# Editing a minibinder against an archaeal DUF211 protein

How does a binder grip a strand that mixes greasy and charged side chains with backbone groups in need of hydrogen bonds? That is the problem at this site on a DUF211 domain-containing protein from Archaea. All structures here are models, and every effect on binding is an estimate that no experiment has checked.

Target sequence: MAKILKIVLDILKPSEKLSSSDLVSMLVDVKGTDIVDLKVDEVDKKVETVSVVIEGSDLDLQKIQDVIAKSGASLHSIDQIKAKGNQENV

Starting binder, 93 residues: QLRLNAEDALVNPTERRAEDDGDKIIIIEDGVVKDKDGNEVEATLTYIYDKNTNESELMLTFKRPRNRGDPRPRFMVTAFQVGDDIPFVITEQ

Predicted complex (target, then binder):
């Protein structure tokens, strides 16, 4: 059964209303998430573009998307997905 | 919904490498992924099969557009097997 191990996200967040550390804290608290690595790519007066790498043993992509939406940030794109599966009997 | 498997994940691969180092089989392809409307997004597929553990990894890296308005598919990975048909469902958003 396939498990998502890593995703790389491009996120637009409000500069003042949502700090990067708050977004990281909300994301790392999602069950199955081990590490959240956030990098600020661009800063504008009202918004920031951030690259977020999320790693875990069984990531919940739907819950991660829900957390981003609830935070007031906007998921612009998914840049990478890494999944793990097993070869089992045919 | 799009279907992908290890052999058909990319359309018209522009580069393909396959290696077998005795312990692992590694396949790397560059090409495109199509959505249901025929839009193409450049991607790199990396597939690794570990002969000792019988575990596999599939990684799709989508090229980041230089312009913010360029479309990208959003994905949900539901199942993955090595062998026959590999059900790999990508859900658009």
């Amino acid at each position: 059964m396939a498990k998502i191990l890593k995703i790389v996200l491009d996120i637009l967040k409000p500069s003042e209303k949502l700090s990067s550390s708050d977004l990281v804290s909300m994301l790392v608290d999602v069950k199955g998430t081990d590490i959240v690595d956030l990098k600020v790519d661009e800063v504008d007066k009202k918004v920031e573009t951030v690259s977020v790498v999320i790693e875990g043993s069984d990531l919940d992509l739907q819950k991660i998307q829900d957390v981003i939406a609830k935070s007031g940030a906007s998921l612009h794109s998914i840049d990478q997905i890494k999944a793990k599966g097993n070869q089992e009997n045919v | 919904q799009l279907r992908l498997n290890a052999e058909d994940a990319l359309v018209n691969p522009t580069e393909r490498r396959a290696e077998d180092d005795g312990d692992k089989i590694i396949i790397i392809e560059d090409g495109v992924v199509k959505d249901k409307d025929g839009n193409e997004v450049e991607a790199t597929l990396t597939y690794i099969y570990d002969k000792n553990t019988n575990e596999s990894e599939l990684m799709l890296t989508f090229k980041r557009p230089r312009n913010r308005g360029d479309p990208r598919p959003r994905f949900m990975v539901t199942a993955f097997q090595v062998g026959d048909d590999i059900p790999f469902v990508i859900t658009e958003q």

At the start, the binder's fourth strand pairs with the target, joining binder S56, L58, L60 and F62 to target G85, A83, I81 and D79 through backbone hydrogen bonds. Each step edits the best design so far, initially this one, and is compared with it.

## Step 1: E55Y+E57D

Q: On the fourth strand, binder E55 and E57 form salt bridges with target K84 and K82, respectively. What does E55Y+E57D do?

A: Predicted binding is reduced, and the edits are dropped. The model gives no reliable placement for the variant. Tyrosine removes a charge and aspartate shortens the reach of another, so either could be responsible.

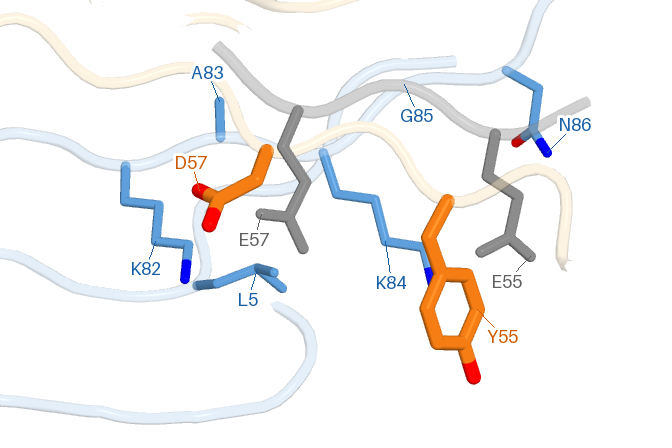
E55Y+E57D laid onto the earlier pose near target K82 and K84, with old side chains gray, new ones orange and target residues blue. Throughout, dashed lines are the polar contacts of just the one model drawn; the text goes by what most predictions agree on, which may be fewer bonds.

## Step 2: R74K

Q: Binder R74, in a loop, only grazes target H76. Does R74K make a difference?

A: Predicted binding is essentially unchanged, and R74 stays. The variant's position is uncertain, but keeping the charge at a marginal contact plausibly alters little.

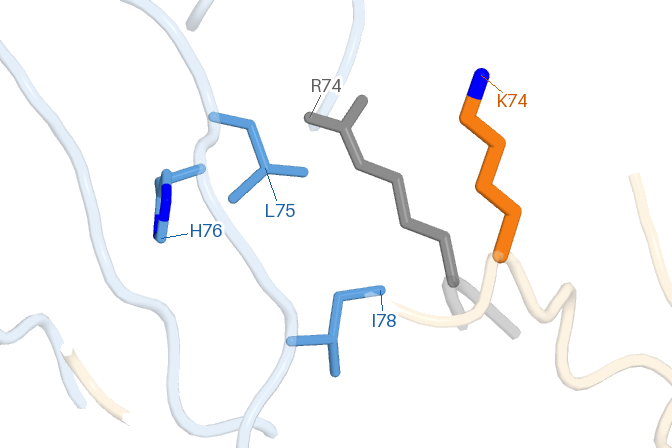
R74K laid onto the earlier pose beside target L75, H76 and I78.

## Step 3: T61Y+R68K

Q: Binder T61, on the fourth strand, hydrogen-bonds to target Q80, while loop residue R68 has no lasting contact. How does T61Y+R68K fare?

A: It is a poorer predicted binder and is set aside. No dependable pose emerges. Tyrosine may be too long to reproduce threonine's hydrogen bond, though the two edits cannot be judged separately.

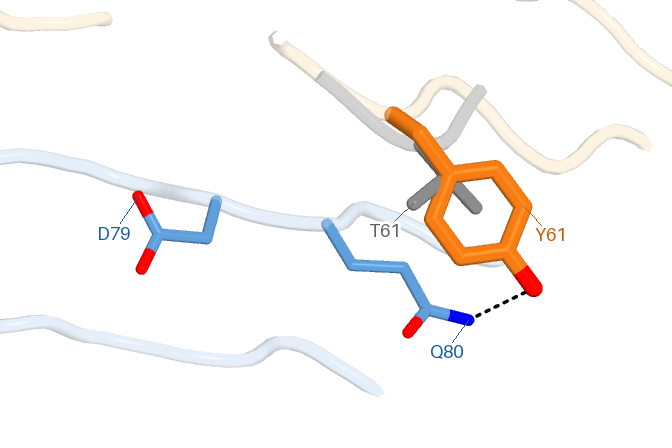
T61Y with target D79 and Q80.

## Step 4: S56A+R68T

Q: Binder S56 pairs backbones with target G85 and makes a further hydrogen bond to that residue's backbone. Binder R68 has no regular partner. What follows from S56A+R68T?

A: Computed binding goes up, and both edits are carried forward. A56 keeps the backbone pairing, T68 remains free, and the binder shifts, with its R3 gaining a salt bridge to target E88. The serine hydroxyl appears dispensable, but neither edit can take the credit alone.

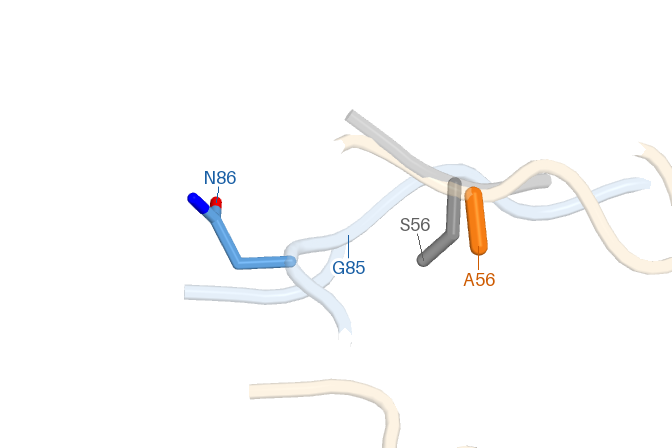
S56A with target G85 and N86.

## Step 5: R72Y

Q: Binder loop residue R72 now hydrogen-bonds to target H76. What is the effect of R72Y?

A: Predicted binding stays about level, so the edit is not kept. The tyrosine rests against H76, and in a shifted pose binder V77 meets target I81. However, binder M76 leaves target H76 and S77, and the bridge from binder R3 to target E88 disappears. Gains and losses may cancel.

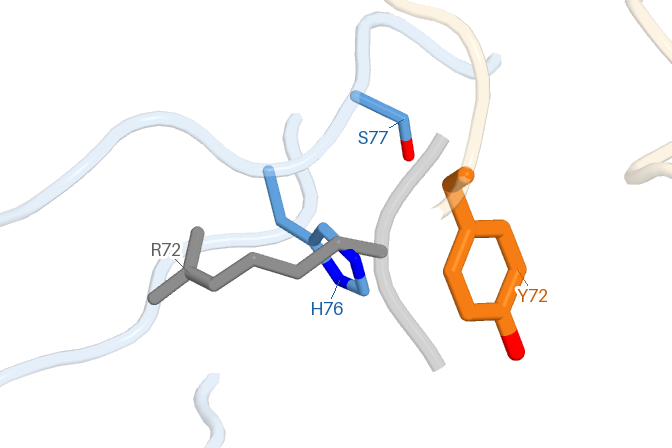
R72Y near target H76 and S77, with the old binder laid onto the new pose.

## Step 6: A56H

Q: Binder A56 pairs its backbone with target G85. What happens with A56H?

A: The predicted effect is negative, and alanine remains. The variant cannot be positioned with confidence. Serine and alanine both permit the pairing, so histidine's ring may be too bulky here.

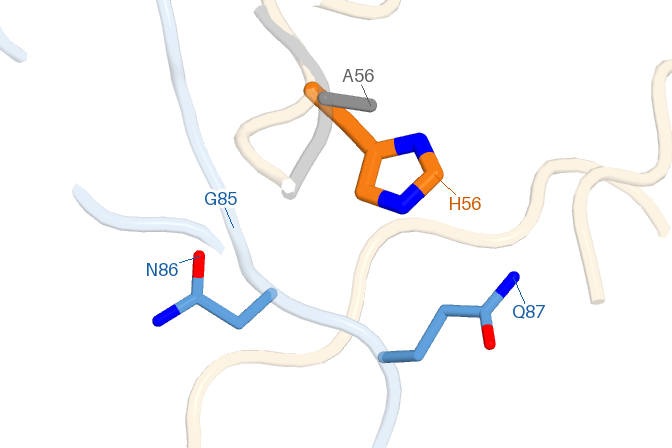
A56H with target G85, N86 and Q87.

## Step 7: V82K

Q: Binder V82 sits in a loop and brushes target I4. How does V82K compare?

A: Computed binding goes down, and the edit is discarded. The pose is too uncertain to interpret, although a charged lysine would seem an awkward neighbor for a nonpolar isoleucine.

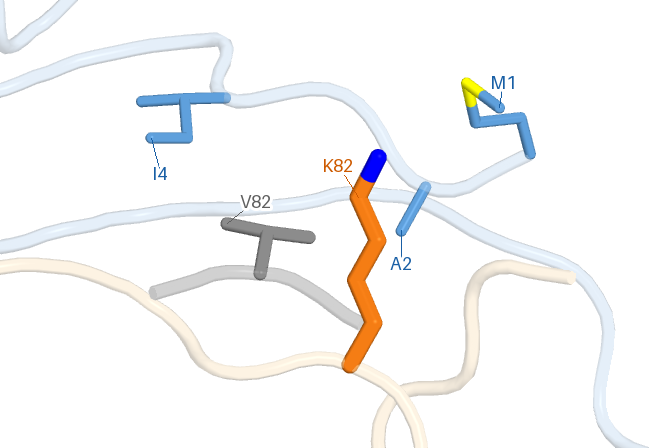
V82K laid onto the earlier pose near target M1, A2 and I4.

## Step 8: Y49W

Q: Binder Y49, on the third strand, lies against target Q87. What does Y49W change?

A: Predicted binding is greatly improved, and W49 joins the best design so far. Tryptophan keeps the Q87 contact, and binder F62 now touches target I78. The larger ring probably covers the glutamine more fully. The gain comes despite losing the salt bridges from binder R3 and E55 to target E88 and K84.

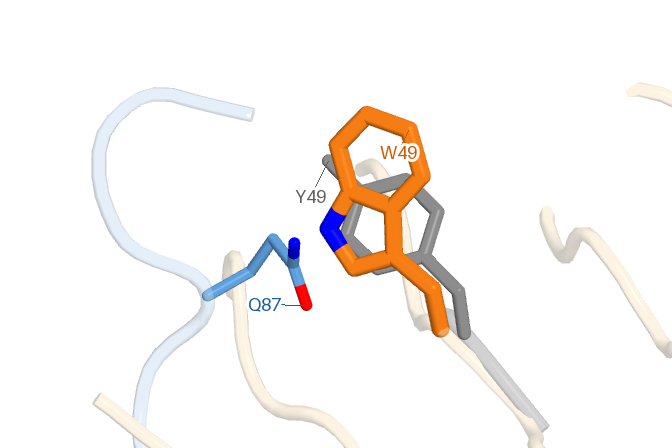
Y49W with target Q87.

## Step 9: E29A

Q: Binder E29, on the second strand, makes no consistent contact with the target. Does E29A matter?

A: The variant is a far better predicted binder, and the edit is kept. A29 does not touch the target either. Elsewhere, binder N5 meets target V90, binder F62 reaches target I81, and the backbone of binder F80 hydrogen-bonds to target Q65. An indirect effect on the binder's fold is possible, but the contacts do not reveal the cause.

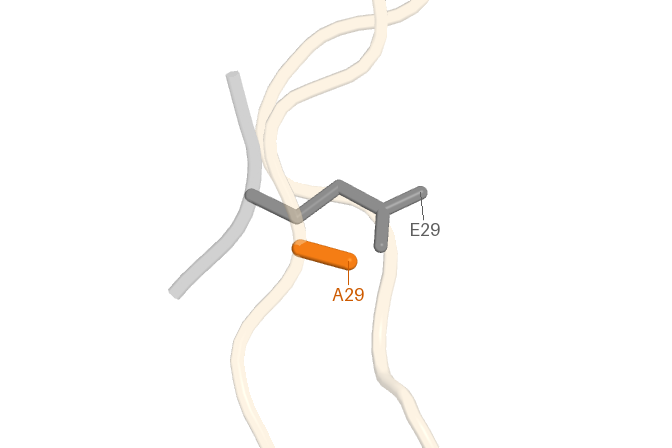
E29A, with no target residue close enough to draw.

## Step 10: P87D

Q: Binder P87 is a loop residue without a steady target partner. What comes of P87D?

A: Computed binding falls sharply, so proline stays. D87 finds no partner either. Binder Y47 and A79 gain hydrogen bonds to target Q87 and Q65, but near the binder's N-terminus Q1, L2 and N5 lose target M1, I4 and V90. Proline's rigidity may help shape the loop.

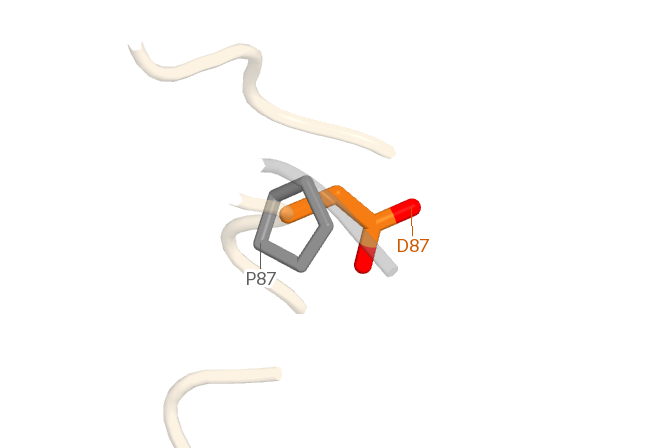
P87D, with no target residue near enough to show.

## Step 11: V41R+I86D

Q: Neither binder V41, on the third strand, nor binder I86, in a loop, stays in touch with the target. How does V41R+I86D perform?

A: Predicted binding is much reduced, and both edits are dropped. The new residues make no lasting contacts, and the binder moves: its Q1 loses target M1, and its N5 and L58 lose target V90. Either new charge might disturb nonpolar packing within the binder.

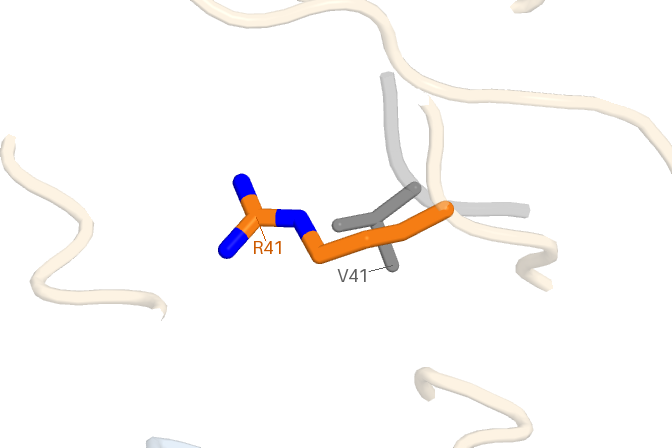
V41R, with no target residue within drawing range.

## Step 12: M76N

Q: Binder M76, on the fifth strand, nestles against target H76 and S77. What does M76N do?

A: The predicted effect is strongly negative, and methionine is retained. Asparagine only skims H76. The pose changes, and although binder R64 reaches target S77, binder V77 loses its backbone pairing with target I78. A short polar side chain probably cannot cover the surface that methionine does.

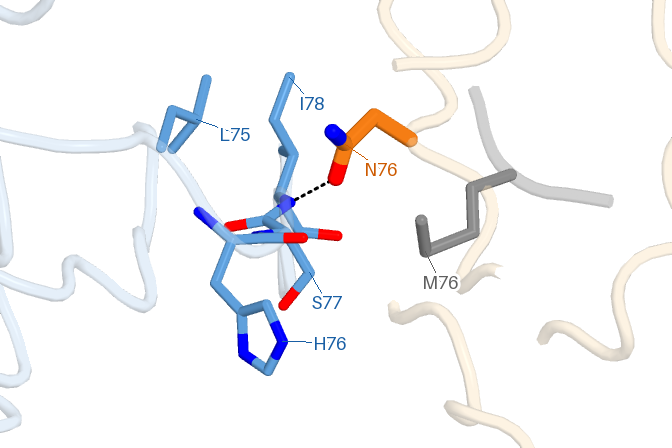
M76N near target H76, S77 and I78, with the old binder laid onto the new pose.

## Step 13: R72Y+T78N

Q: Binder R72 no longer has a steady contact, while binder T78, on the fifth strand, lightly touches target L75 through I78. What is the result of R72Y+T78N?

A: This is a much poorer predicted binder and is not pursued. Y72 grazes target H76, and N78 has no stable partner. The binder shifts, gaining hydrogen bonds to target Q87 but losing N-terminal contacts. This comparison cannot divide the effect between the edits.

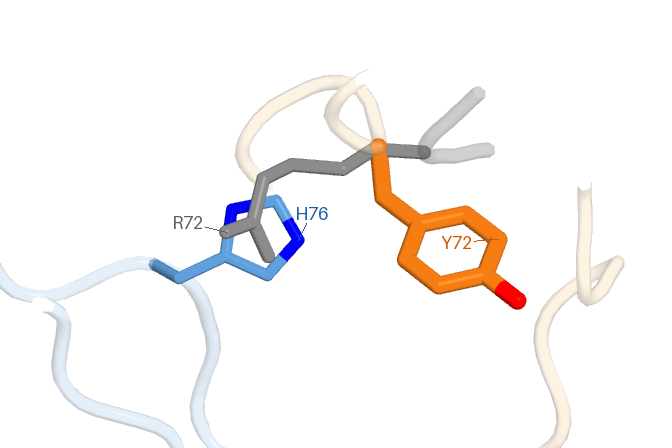
R72Y near target H76, with the old binder laid onto the new pose.

## Step 14: I86D

Q: Binder I86 has no regular target contact. What happens with I86D alone?

A: Computed binding goes far down, and isoleucine stays. D86 also lacks a partner. Binder V82 gains target A2 and A83, but the N-terminal contacts go again. This edit could account for step 11 without V41R, perhaps because I86 supports the binder's own packing.

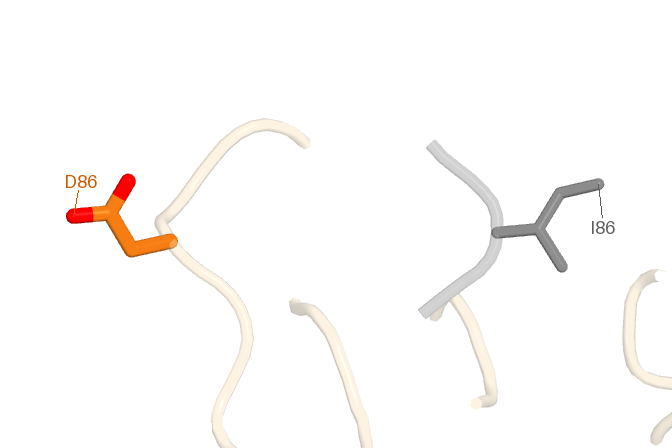
I86D, with the old binder laid onto the new pose and no target residue close enough to draw.

## Step 15: R72Y

Q: With W49 and A29 in place, binder R72 has no lasting hold on the target. How does R72Y alone fare now?

A: Predicted binding is greatly reduced, and arginine remains. Y72 makes no steady contact. As the pose shifts, binder N5 and L58 lose target V90, and binder F62 loses target I78. The same edit was neutral in step 5, so its effect seems to depend on the surrounding design, in a way local contacts do not explain.

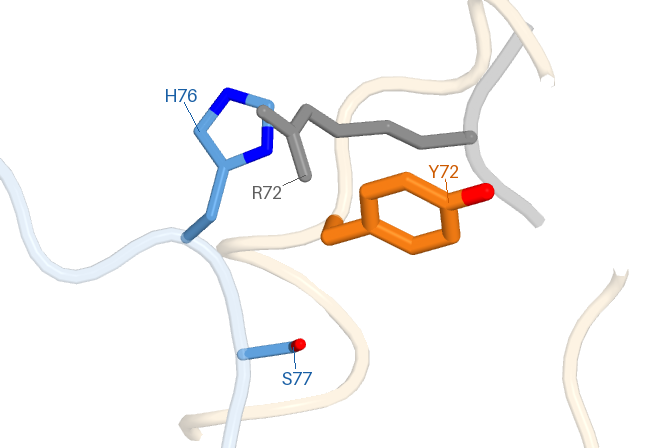
R72Y near target H76 and S77, with the old binder laid onto the new pose.

## Step 16: F80L

Q: Binder F80, on the fifth strand, sits against target L61, I78 and I81, and its backbone hydrogen-bonds to target Q65. What does F80L bring?

A: The predicted effect is large and negative, so the edit is dropped. Leucine touches the same nonpolar residues, but the Q65 bond and N-terminal contacts are lost. The smaller side chain probably fills this patch less well than an aromatic ring.

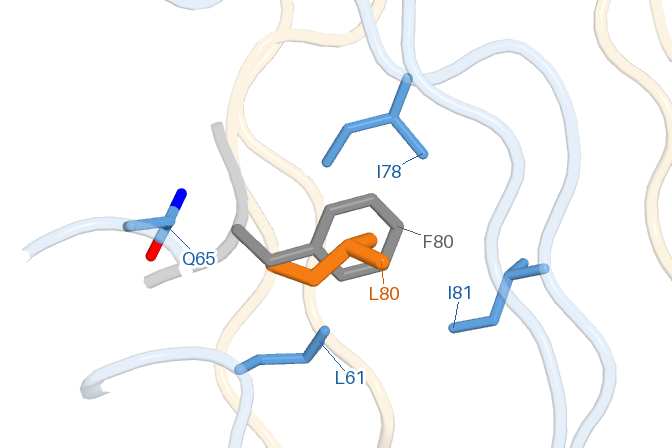
F80L with target L61, Q65, I78 and I81.

## Step 17: T78N

Q: Binder T78 makes only glancing contact with target L75 through I78. What does T78N do by itself?

A: Computed binding drops steeply, and threonine is kept. N78 loses even those touches, and the binder shifts, gaining contacts with target Q87 while losing N-terminal ones. Branched threonine favors strands more than asparagine does, which may matter here. Each edit from step 13 is thus unfavorable alone.

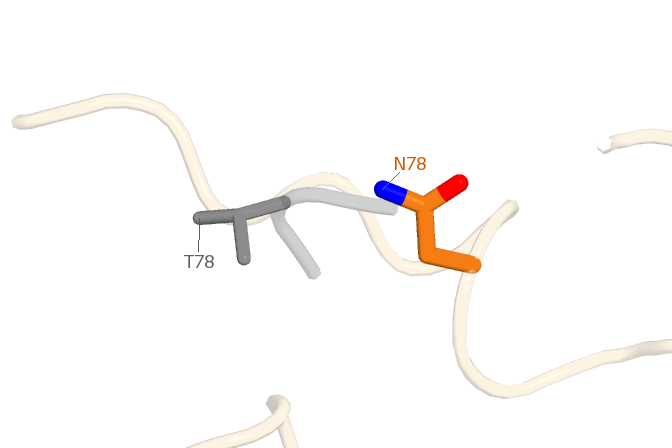
T78N, with the old binder laid onto the new pose and no target residue near enough to show.

## Step 18: E57D

Q: Binder E57 forms a salt bridge with target K82 and leans against target K84. How does E57D alone compare?

A: It makes a far poorer predicted binder, and glutamate stays. Aspartate bridges to K84 instead of K82, the pose moves, and N-terminal contacts are lost. Because the charge is the same, reach is the likely difference, and it may also have contributed in step 1.

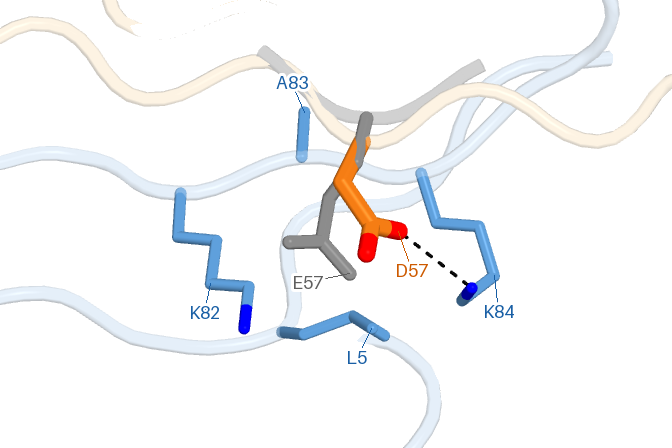
E57D with target L5, K82, A83 and K84.

## Step 19: F80P

Q: Binder F80 contacts target L61, I78 and I81 and bonds through its backbone to target Q65. What follows from F80P?

A: Predicted binding is heavily reduced, and the edit is not kept. Proline holds none of these contacts, and the binder shifts. Like leucine, it lacks the aromatic surface, and its missing backbone NH may also disrupt the strand.

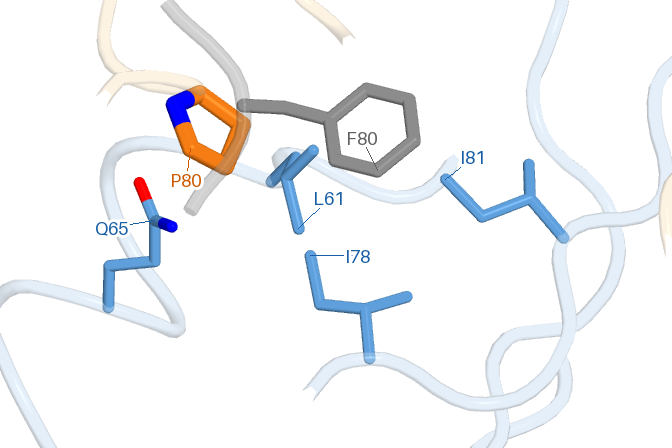
F80P with target L61, Q65, I78 and I81.

## The resulting design

The best design overall comes from step 9 and carries E29A+Y49W+S56A+R68T. Its predicted binding is far better than that of the starting design, and its interface is modeled with confidence.

Final sequence: QLRLNAEDALVNPTERRAEDDGDKIIIIADGVVKDKDGNEVEATLTYIWDKNTNEAELMLTFKRPRNTGDPRPRFMVTAFQVGDDIPFVITEQ

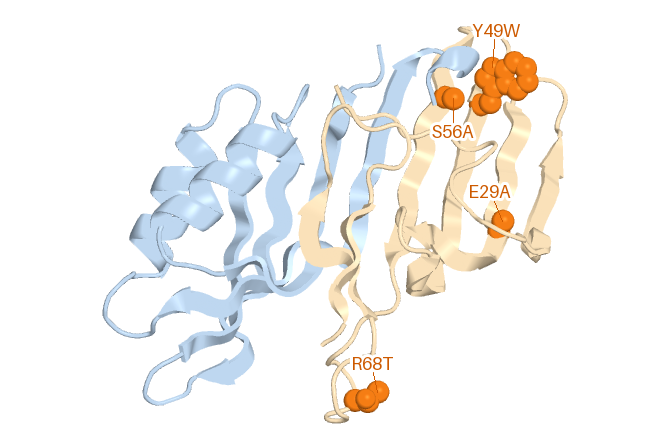
The whole final complex, with the target pale blue, the binder pale orange and side chains that differ from the start as orange spheres.

## What this target wants from a binder

The predictions favor backbone pairing along the target strand, with binder A56, L58, L60 and F62 opposite target G85, A83, I81 and D79. Binder N54 and V77 add backbone bonds to target Q87 and I78.

Around this pairing, they favor broad nonpolar side chains: binder W49 against target Q87, binder F80 against target L61, I78 and I81, and binder M76 against target H76 and S77. Binder position 56 appears to need a small residue. For polar partners, the favored design uses glutamate at binder 57 to reach target K82, threonine at 61 for target Q80 and arginine at 64 for target D79.

The models argue against shortening binder E57, M76 or F80, putting histidine at 56, and placing charges at 82, 86 or 87. Residues with little or no target contact also count: alanine is favored at binder 29, and R72, T78, I86 and P87 are best retained. Many unfavorable edits loosen the binder's N-terminal contacts with target M1, I4 and V90, so the predictions favor preserving the whole arrangement over adding a stray hydrogen bond.